Student: How does a small binder grip a surface where greasy helical side chains lie among polar groups that give up water reluctantly? The target is a bacterial VapC family toxin.

Target: MKDRVLIDTDIVLLIQRGNVIATNYALDYIATFDRLSFTELTWYEIVRGYRISGVYQQLDTFESFCQNCDILSLDRKSLDCAANIYADLRKCGELIGEVDILIAGIAIANGMGVATGNVKHFARINGLHVENWAL

Starting binder: MNDESIMSFFVFILDSFNDAIKRNSGDPSVRKELEEFRDEILELMEKVVKKNPSLRPEYLAILKKI

Co-folded model of the target and the binder:
């Protein structure tokens, strides 16, 4: 039985750079669940990179692909989850990046795990299913 | 499986891998791995287009970039 996950930004970057391992994980996921899921935060991080480099045809291809993805919103339920994560990690002195905390909040609020290459970062978060797609 | 969804991802993969091949032109073993994977994806795309001819324009568009 496979779990639903959203992919974080580093997985999209790995695919852009030709990482065969991450790409095969994504293909297997689509075969099971029909489409990839990621967050508006990941969309933002990828799009700002394209705008810096000025590669508009690649941006158009990415946007067309996004039309066939589930792009999850940063809503009040997700922010509440993220605030709890922040508090827990702060108390343990184990804070991770702000965007990663927000992504994890979206994942938990939607009953999803996270696919990432930064397993150690997300593994600090209680109750979050984490998959390594970079191995 | 949703053919439109997998096809759009194939196009994204091919666009990404074409760029990666150019960036790794100085590393023959990495380039060969990338080209072999690209060729596998092209074969899968062709099978999807045979099953669903409405997706042929998307396939032809990416072929022009290669």
């Amino acid at each position: 039985m496979k779990d639903r996950v959203l992919i974080d930004t580093d997985i999209v970057l790995l695919i852009q750079r030709g990482n065969v391992i991450a790409t095969n994980y994504a293909l297997d996921y689509i075969a099971t669940f029909d489409r990839l899921s990621f967050t508006e935060l990941t969309w933002y991080e990828i799009v700002r990179g394209y705008r810096i480099s000025g590669v508009y045809q690649q941006l158009d291809t990415f946007e067309s692909f996004c039309q066939n993805c589930d792009i999850l919103s940063l809503d009040r339920k997700s922010l509440d989850c993220a605030a709890n994560i922040y508090a827990d990690l702060r108390k343990c002195g184990e804070l991770i990046g702000e965007v990663d905390i927000l992504i994890a909040g979206i994942a938990i609020a939607n009953g999803m795990g996270v696919a990432t290459g930064n397993v150690k970062h997300f593994a600090r978060i209680n109750g979050l299913h984490v998959e390594n797609w970079a191995l | 499986m949703n053919d439109e969804s997998i096809m759009s991802f194939f196009v994204f993969i091919l666009d990404s891998f074409n760029d990666a091949i150019k960036r790794n032109s100085g590393d023959p073993s990495v380039r060969k791995e990338l080209e072999e994977f690209r060729d596998e994806i092209l074969e899968l795309m062709e099978k999807v287009v045979k099953k669903n001819p409405s997706l042929r324009p998307e396939y032809l568009a990416i072929l022009k970039k290669i």

Tutor: The starting design lays its first helix across the site, with binder F9 and F12 against a hydrophobic patch that includes target I15 and F65. Every structure and outcome here comes from prediction, with no binding measured.

Student: What does D15Q+A20L do? In the binder's first helix, D15 rests on target T61, while A20 grazes target R17 and G18.

Tutor: The modelled interface deteriorates sharply. Q15 hydrogen-bonds to T61 and L20 meets R17, but binder F12 and I13 lose hydrophobic contacts. The larger side chains may unseat the helix.

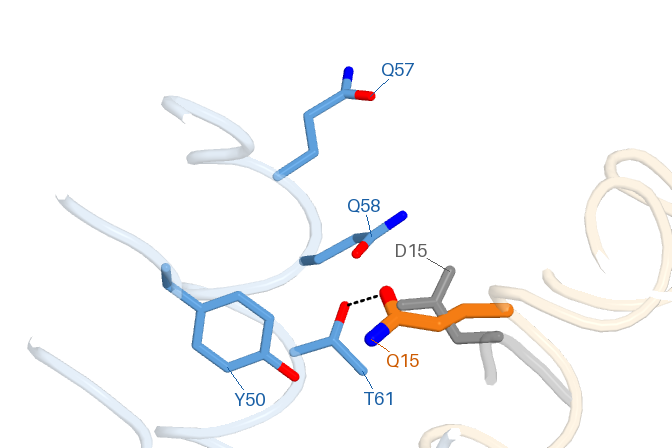
D15Q near target Q58 and T61, with the old side chain gray, the new one orange and target residues blue. The close-ups each come from a single predicted structure, whose polar contacts are dashed; the text goes by what most predictions agree on, which may be fewer bonds.

Student: And S5T+A61E? Binder S5 hydrogen-bonds to the backbone of target D34 and N68; A61, in the third helix, has no steady partner.

Tutor: Predicted affinity increases, making this the current lead. T5 trades those bonds for packing against target R35 and N68, while E61 stays clear of the target. Threonine's extra methyl may help, though neither edit is isolated.

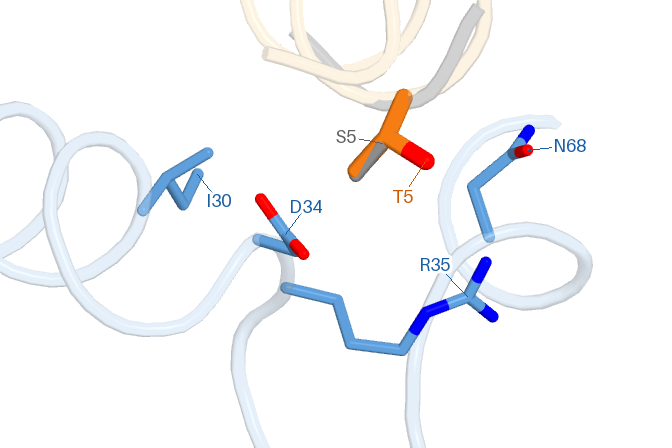
S5T beside target D34, R35 and N68.

Student: What about I6Y+S8D+L34I? Binder I6 touches target I30, S8 hydrogen-bonds to N68, and second-helix L34 touches G18.

Tutor: This is predicted to diminish binding greatly. Y6 reaches target L27 and A31, and D8 keeps the N68 bond, but I34 loses contact. Placing aspartate's charge against target F65 may be costly.

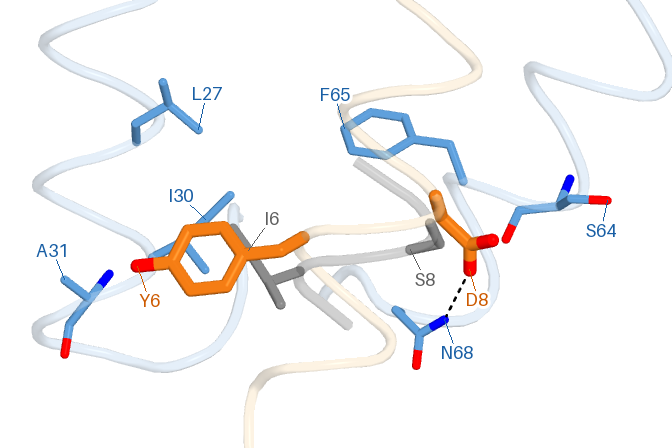
I6Y and S8D with target L27, I30, A31, F65 and N68.

Student: In M1R+S8F, binder M1 only brushes target D34, and S8 has its bond to N68. What follows?

Tutor: Predicted affinity decreases steeply. R1 still hardly reaches D34, and F8 leans on N68 without bonding. A phenyl ring cannot replace a hydroxyl's hydrogen bond, which may explain part of the loss.

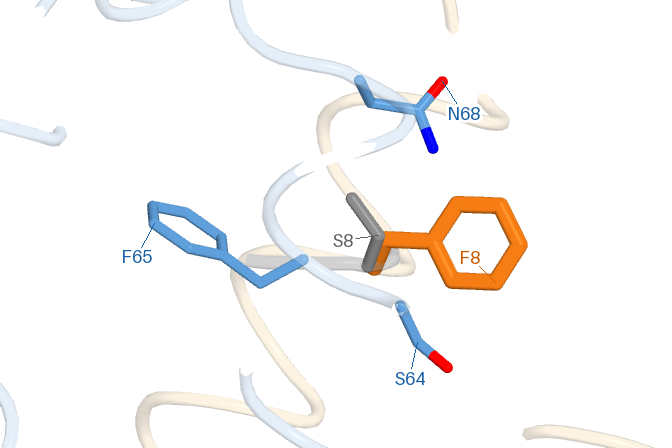
S8F beside target S64, F65 and N68.

Student: How about E4F+T5S+S8L? All three binder positions adjoin target N68: E4 faintly, T5 by packing that extends to R35, and S8 by its hydrogen bond.

Tutor: The modelled interface deteriorates badly. F4 and L8 rest against N68, and S5 bonds to it. Surrounding that polar amide with hydrocarbon seems unhelpful, though the return to serine could also contribute.

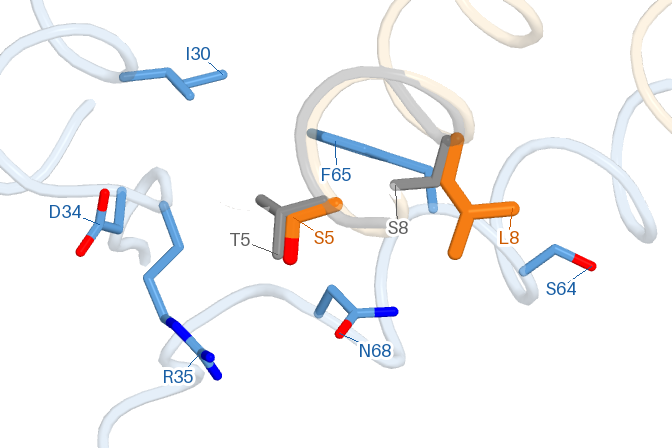
T5S and S8L near target R35, F65 and N68.

Student: And F17Y+I41F+K65M? Binder F17 covers target G18 and V20, I41 skims L27, and third-helix K65 skims Q57 and T61.

Tutor: Predicted affinity decreases markedly. Y17 turns toward target R17, F41 meets T23, and M65 finds no partner. Binder F10 and F12 each lose a hydrophobic contact, so the added bulk may disturb the fit.

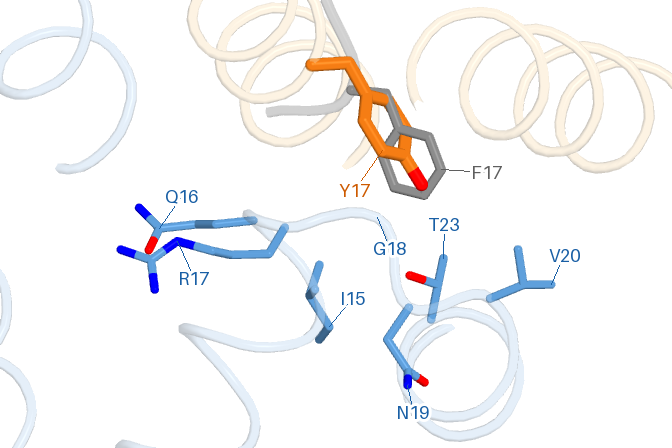
F17Y beside target R17, G18 and V20.

Student: What of S8T+F17L, replacing the binder's hydroxyl at target N68 and its ring over G18 and V20?

Tutor: The modelled interface is about as good as before, so the current lead stays. T8 preserves the hydrogen bond, and L17 still touches G18. The ring appears dispensable.

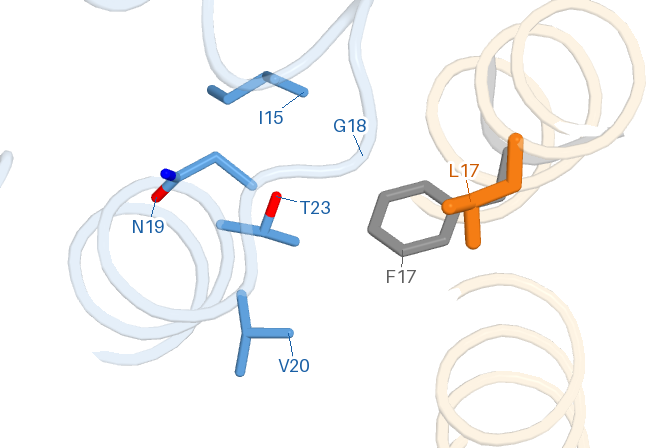
F17L near target G18 and V20.

Student: Consider F9Y+D15K. Binder F9 nestles among target I15, A26, L27, I30, L36 and F65, and D15 lies on T61.

Tutor: A large loss of binding is predicted. Y9 hydrogen-bonds to the backbone of target L36 and N68, leaving I15, A26 and L27; K15 stays on T61. The hydroxyl probably draws the ring out of its hydrophobic seat.

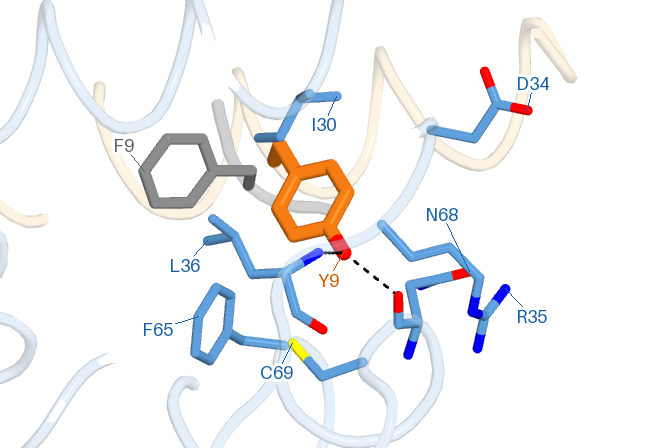
F9Y among target I30, L36, F65 and N68.

Student: What happens with N2L+F37I+L60Q? Binder N2 grazes target D34, second-helix F37 spans V20, T23 and N24, and L60 has no steady partner.

Tutor: Predicted affinity decreases drastically. No reliable pose emerges, so there are no new contacts to explain it. Losing the ring, or weakening the binder's own fold at position 60, could contribute.

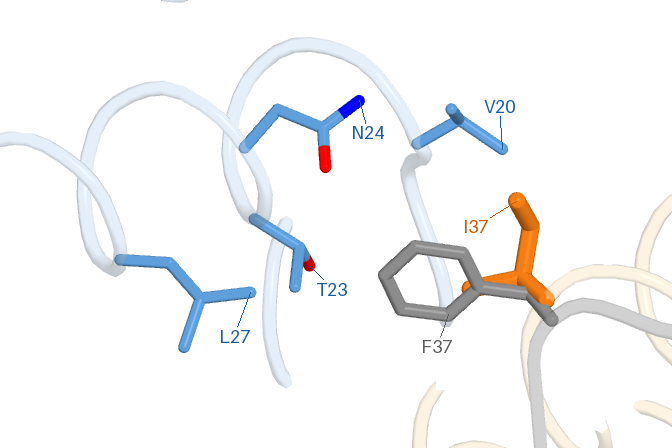
F37I with target V20, T23 and N24.

Student: And S8T+F9A+D15P? These binder positions hold the bond to target N68, the hydrophobic pocket and the T61 contact.

Tutor: The modelled interface deteriorates severely, and the binder's placement becomes uncertain. Alanine would leave the pocket mostly empty, and proline tends to break helices; either could suffice.

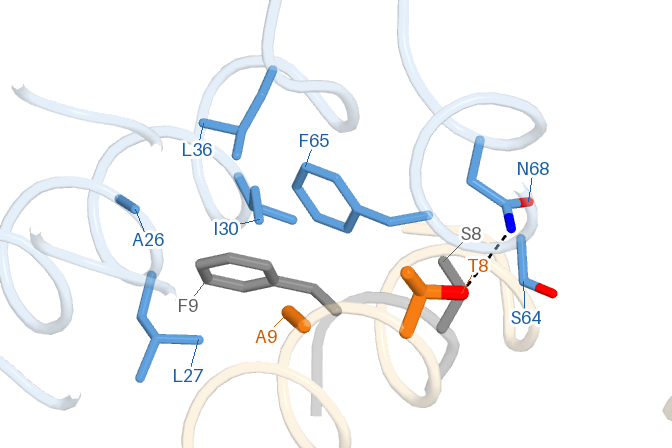
F9A and S8T near target L27, I30, F65 and N68.

Student: How does N2L+S16N+F37I fare? Binder N2 is just within reach of target D34, S16 touches Q16, and F37 spans V20, T23 and N24.

Tutor: It is predicted to diminish binding substantially. L2 finds target I30, N16 bonds to Y50, and I37 moves to G18. Binder F12 and I13 shed hydrophobic contacts, which the new ones apparently cannot offset.

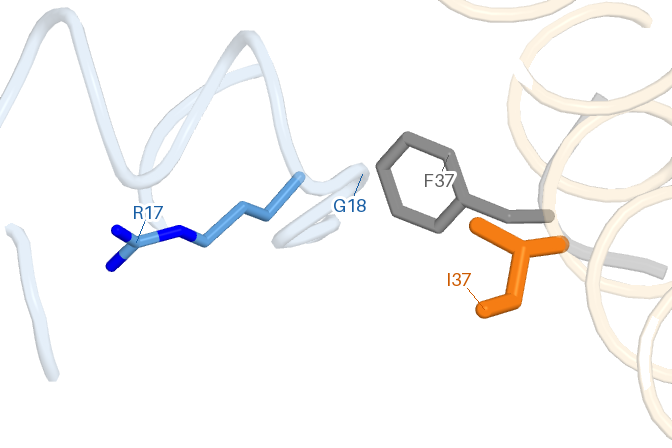
F37I near target R17 and G18, with the old binder laid onto the new pose.

Student: What about F17L+F37I+I41Q? The binder's two rings cover the target's G18 to N24 stretch, and I41 scarcely meets L27.

Tutor: The modelled interface improves, and this becomes the current lead. The pose shifts: L17 meets target R17, I37 meets G18, and Q41 hydrogen-bonds to the G18 backbone while touching T23. Binder F9 gains target T23, and F12 gains V12. Smaller side chains may let glutamine reach the loop, but the credit belongs to the combination.

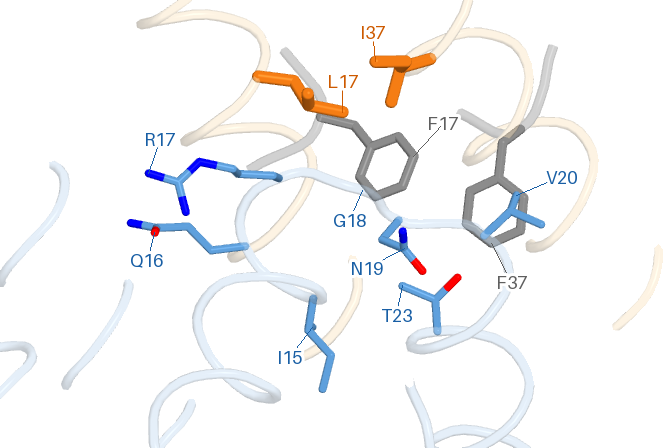
F17L and F37I around target R17, G18 and V20.

Student: From there, what does K22R+L44I do? Binder K22 has no steady partner, and second-helix L44 lies on target T23, N24 and L27.

Tutor: Predicted affinity is essentially unchanged, so neither edit is kept. R22 remains unengaged, and I44 settles on V20 and T23, apparently a fair exchange.

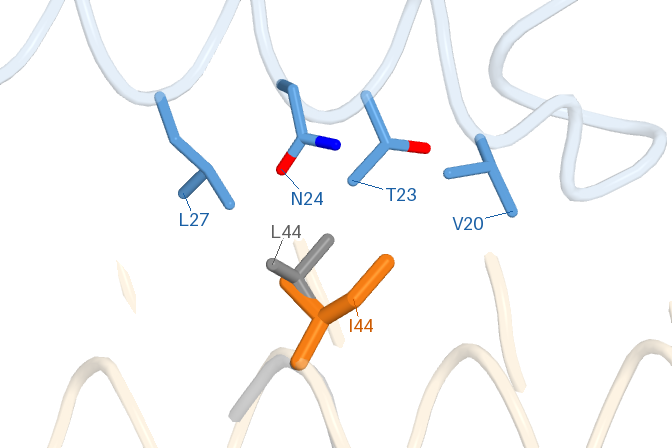
L44I beside target V20, T23, N24 and L27.

Student: And N2L+M7K+L44I? Binder N2 and M7 lack steady partners now, and L44 has those same neighbours.

Tutor: The modelled interface holds level, and the current lead remains. L2 brushes target I30 and D34, K7 makes no steady contact, and I44 again takes V20 and T23. Positions 2 and 7 seem peripheral in this pose.

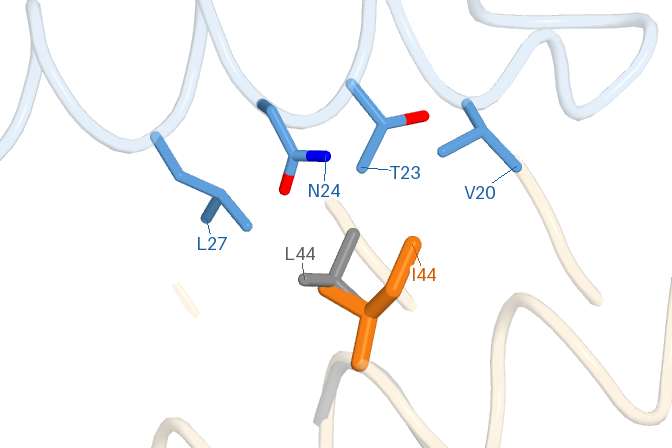
L44I with target V20, T23 and L27.

Student: What of T5R+S16A? Binder T5 now rests on target I30, and S16 on Q16.

Tutor: Predicted affinity decreases. R5 forms a salt bridge with target D34 but also approaches positively charged R35; A16 keeps Q16. Repulsion, plus lost contacts with target I30 and L27, may outweigh the bridge.

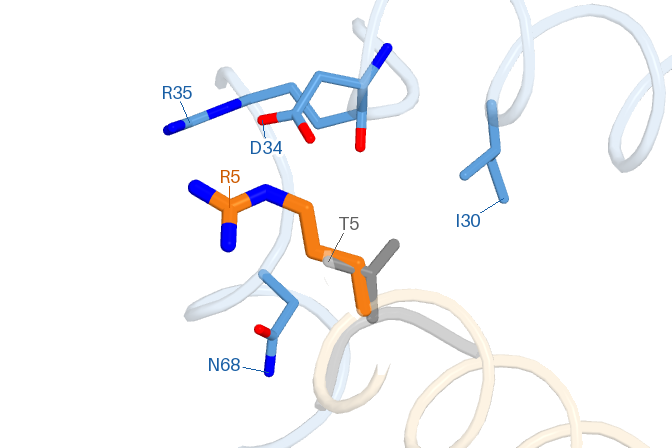
T5R near target I30, D34 and R35.

Student: How about I13Q+D15H+E40L? Binder I13 touches target I15, D15 now hydrogen-bonds to T61, and second-helix E40 touches V20.

Tutor: The modelled interface deteriorates greatly. Q13 bonds to target T23 and the I15 backbone, H15 keeps the T61 bond, and L40 loses contact. The new bonds may not repay burying an amide where isoleucine sat.

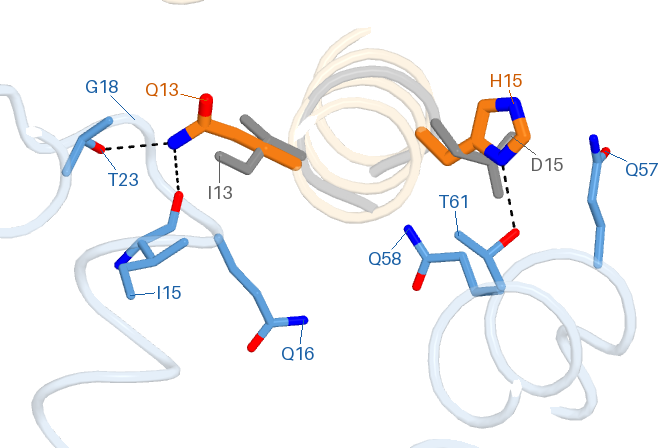
I13Q and D15H with target I15, T23 and T61.

Student: And L44I+N52R? Binder L44 contacts target T23, N24 and L27, while loop residue N52 has no steady partner.

Tutor: No appreciable change in binding is predicted, so the current lead stands. I44 once more favors V20 and T23, and R52 stays unengaged, suggesting this patch accepts either isomer.

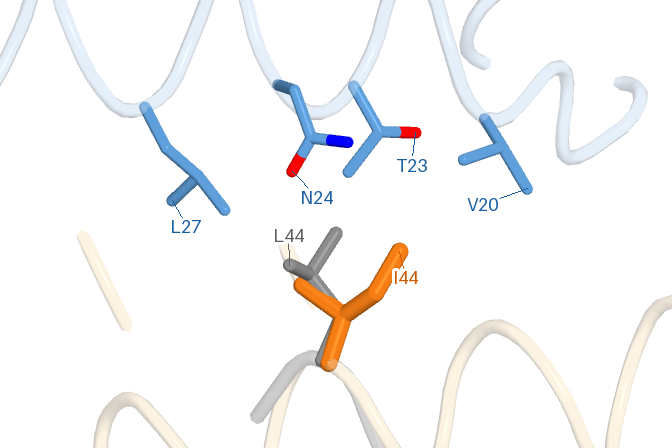
L44I against target V20, T23 and N24.

Student: What comes of F9R+D15E+L44Q? Binder F9 fills the pocket, D15 bonds to target T61, and L44 covers T23, N24 and L27.

Tutor: Predicted affinity decreases enormously, with no trustworthy pose. Putting arginine's charge into a hydrophobic pocket is the likeliest cause, though the other edits may add to it.

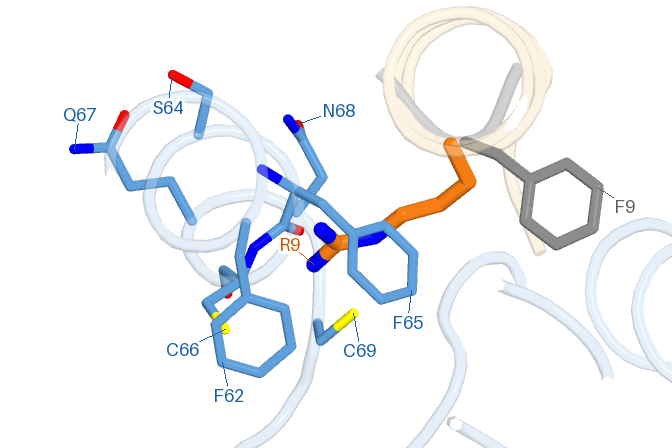
F9R near target F62, F65 and N68, with the variant laid onto the earlier design's pose.

Student: And S8T+V11S+L44V? Binder S8 bonds to target N68, V11 grazes T61, and L44 sits on T23, N24 and L27.

Tutor: The modelled interface neither gains nor loses much, and the edits are not kept. T8 retains its bond and adds target S64 and F65, S11 still only grazes T61, and V44 makes light contact. Small gains and losses may cancel.

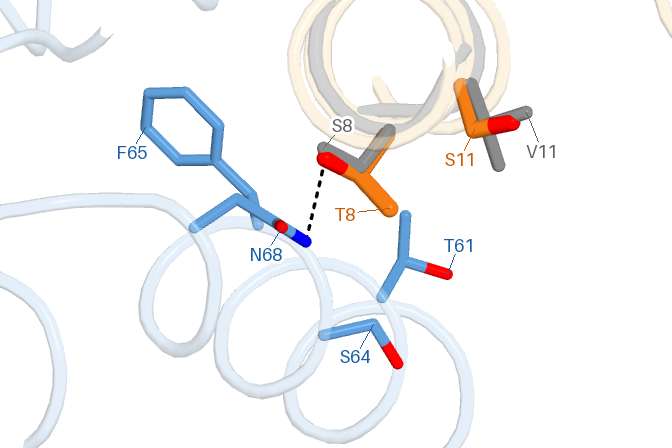
S8T and V11S near target T61, S64, F65 and N68.

Student: Which design comes out best, and what does this target want?

Tutor: The best carries S5T+A61E and F17L+F37I+I41Q. Its modelled interface is confident and greatly improved over the start.

Final binder: MNDETIMSFFVFILDSLNDAIKRNSGDPSVRKELEEIRDEQLELMEKVVKKNPSLRPEYLEILKKI

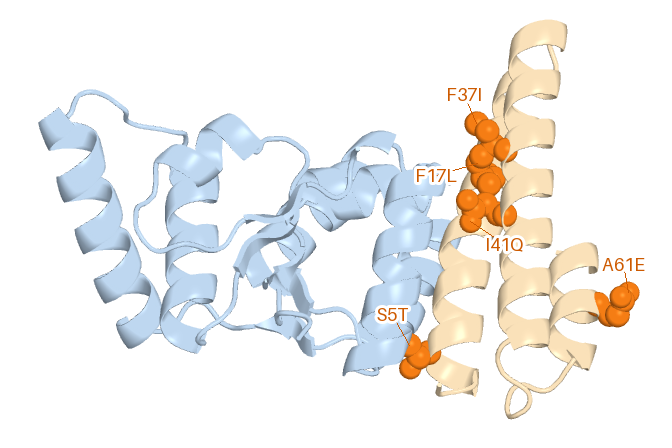
The final complex, with the target pale blue, the binder pale orange and side chains changed from the start as orange spheres.

The predictions favor a hydrophobic centre: binder F9 in the pocket around target I30, L36 and F65, F12 against V12, I15 and F62, and F10 and I13 alongside. At the edges, they favor compact T5, serine or threonine at position 8 for target N68, and D15 for T61. Toward the target's G18 loop, they favor L17 and I37 together with the backbone-bonding Q41. Binder position 44 accepts leucine, isoleucine or valine.

They disfavor polar or tiny replacements for F9, a polar residue at 13, bulk or charge at 8, arginine at 5, and replacing D15. Since these edits all come in combinations, each preference is an inference.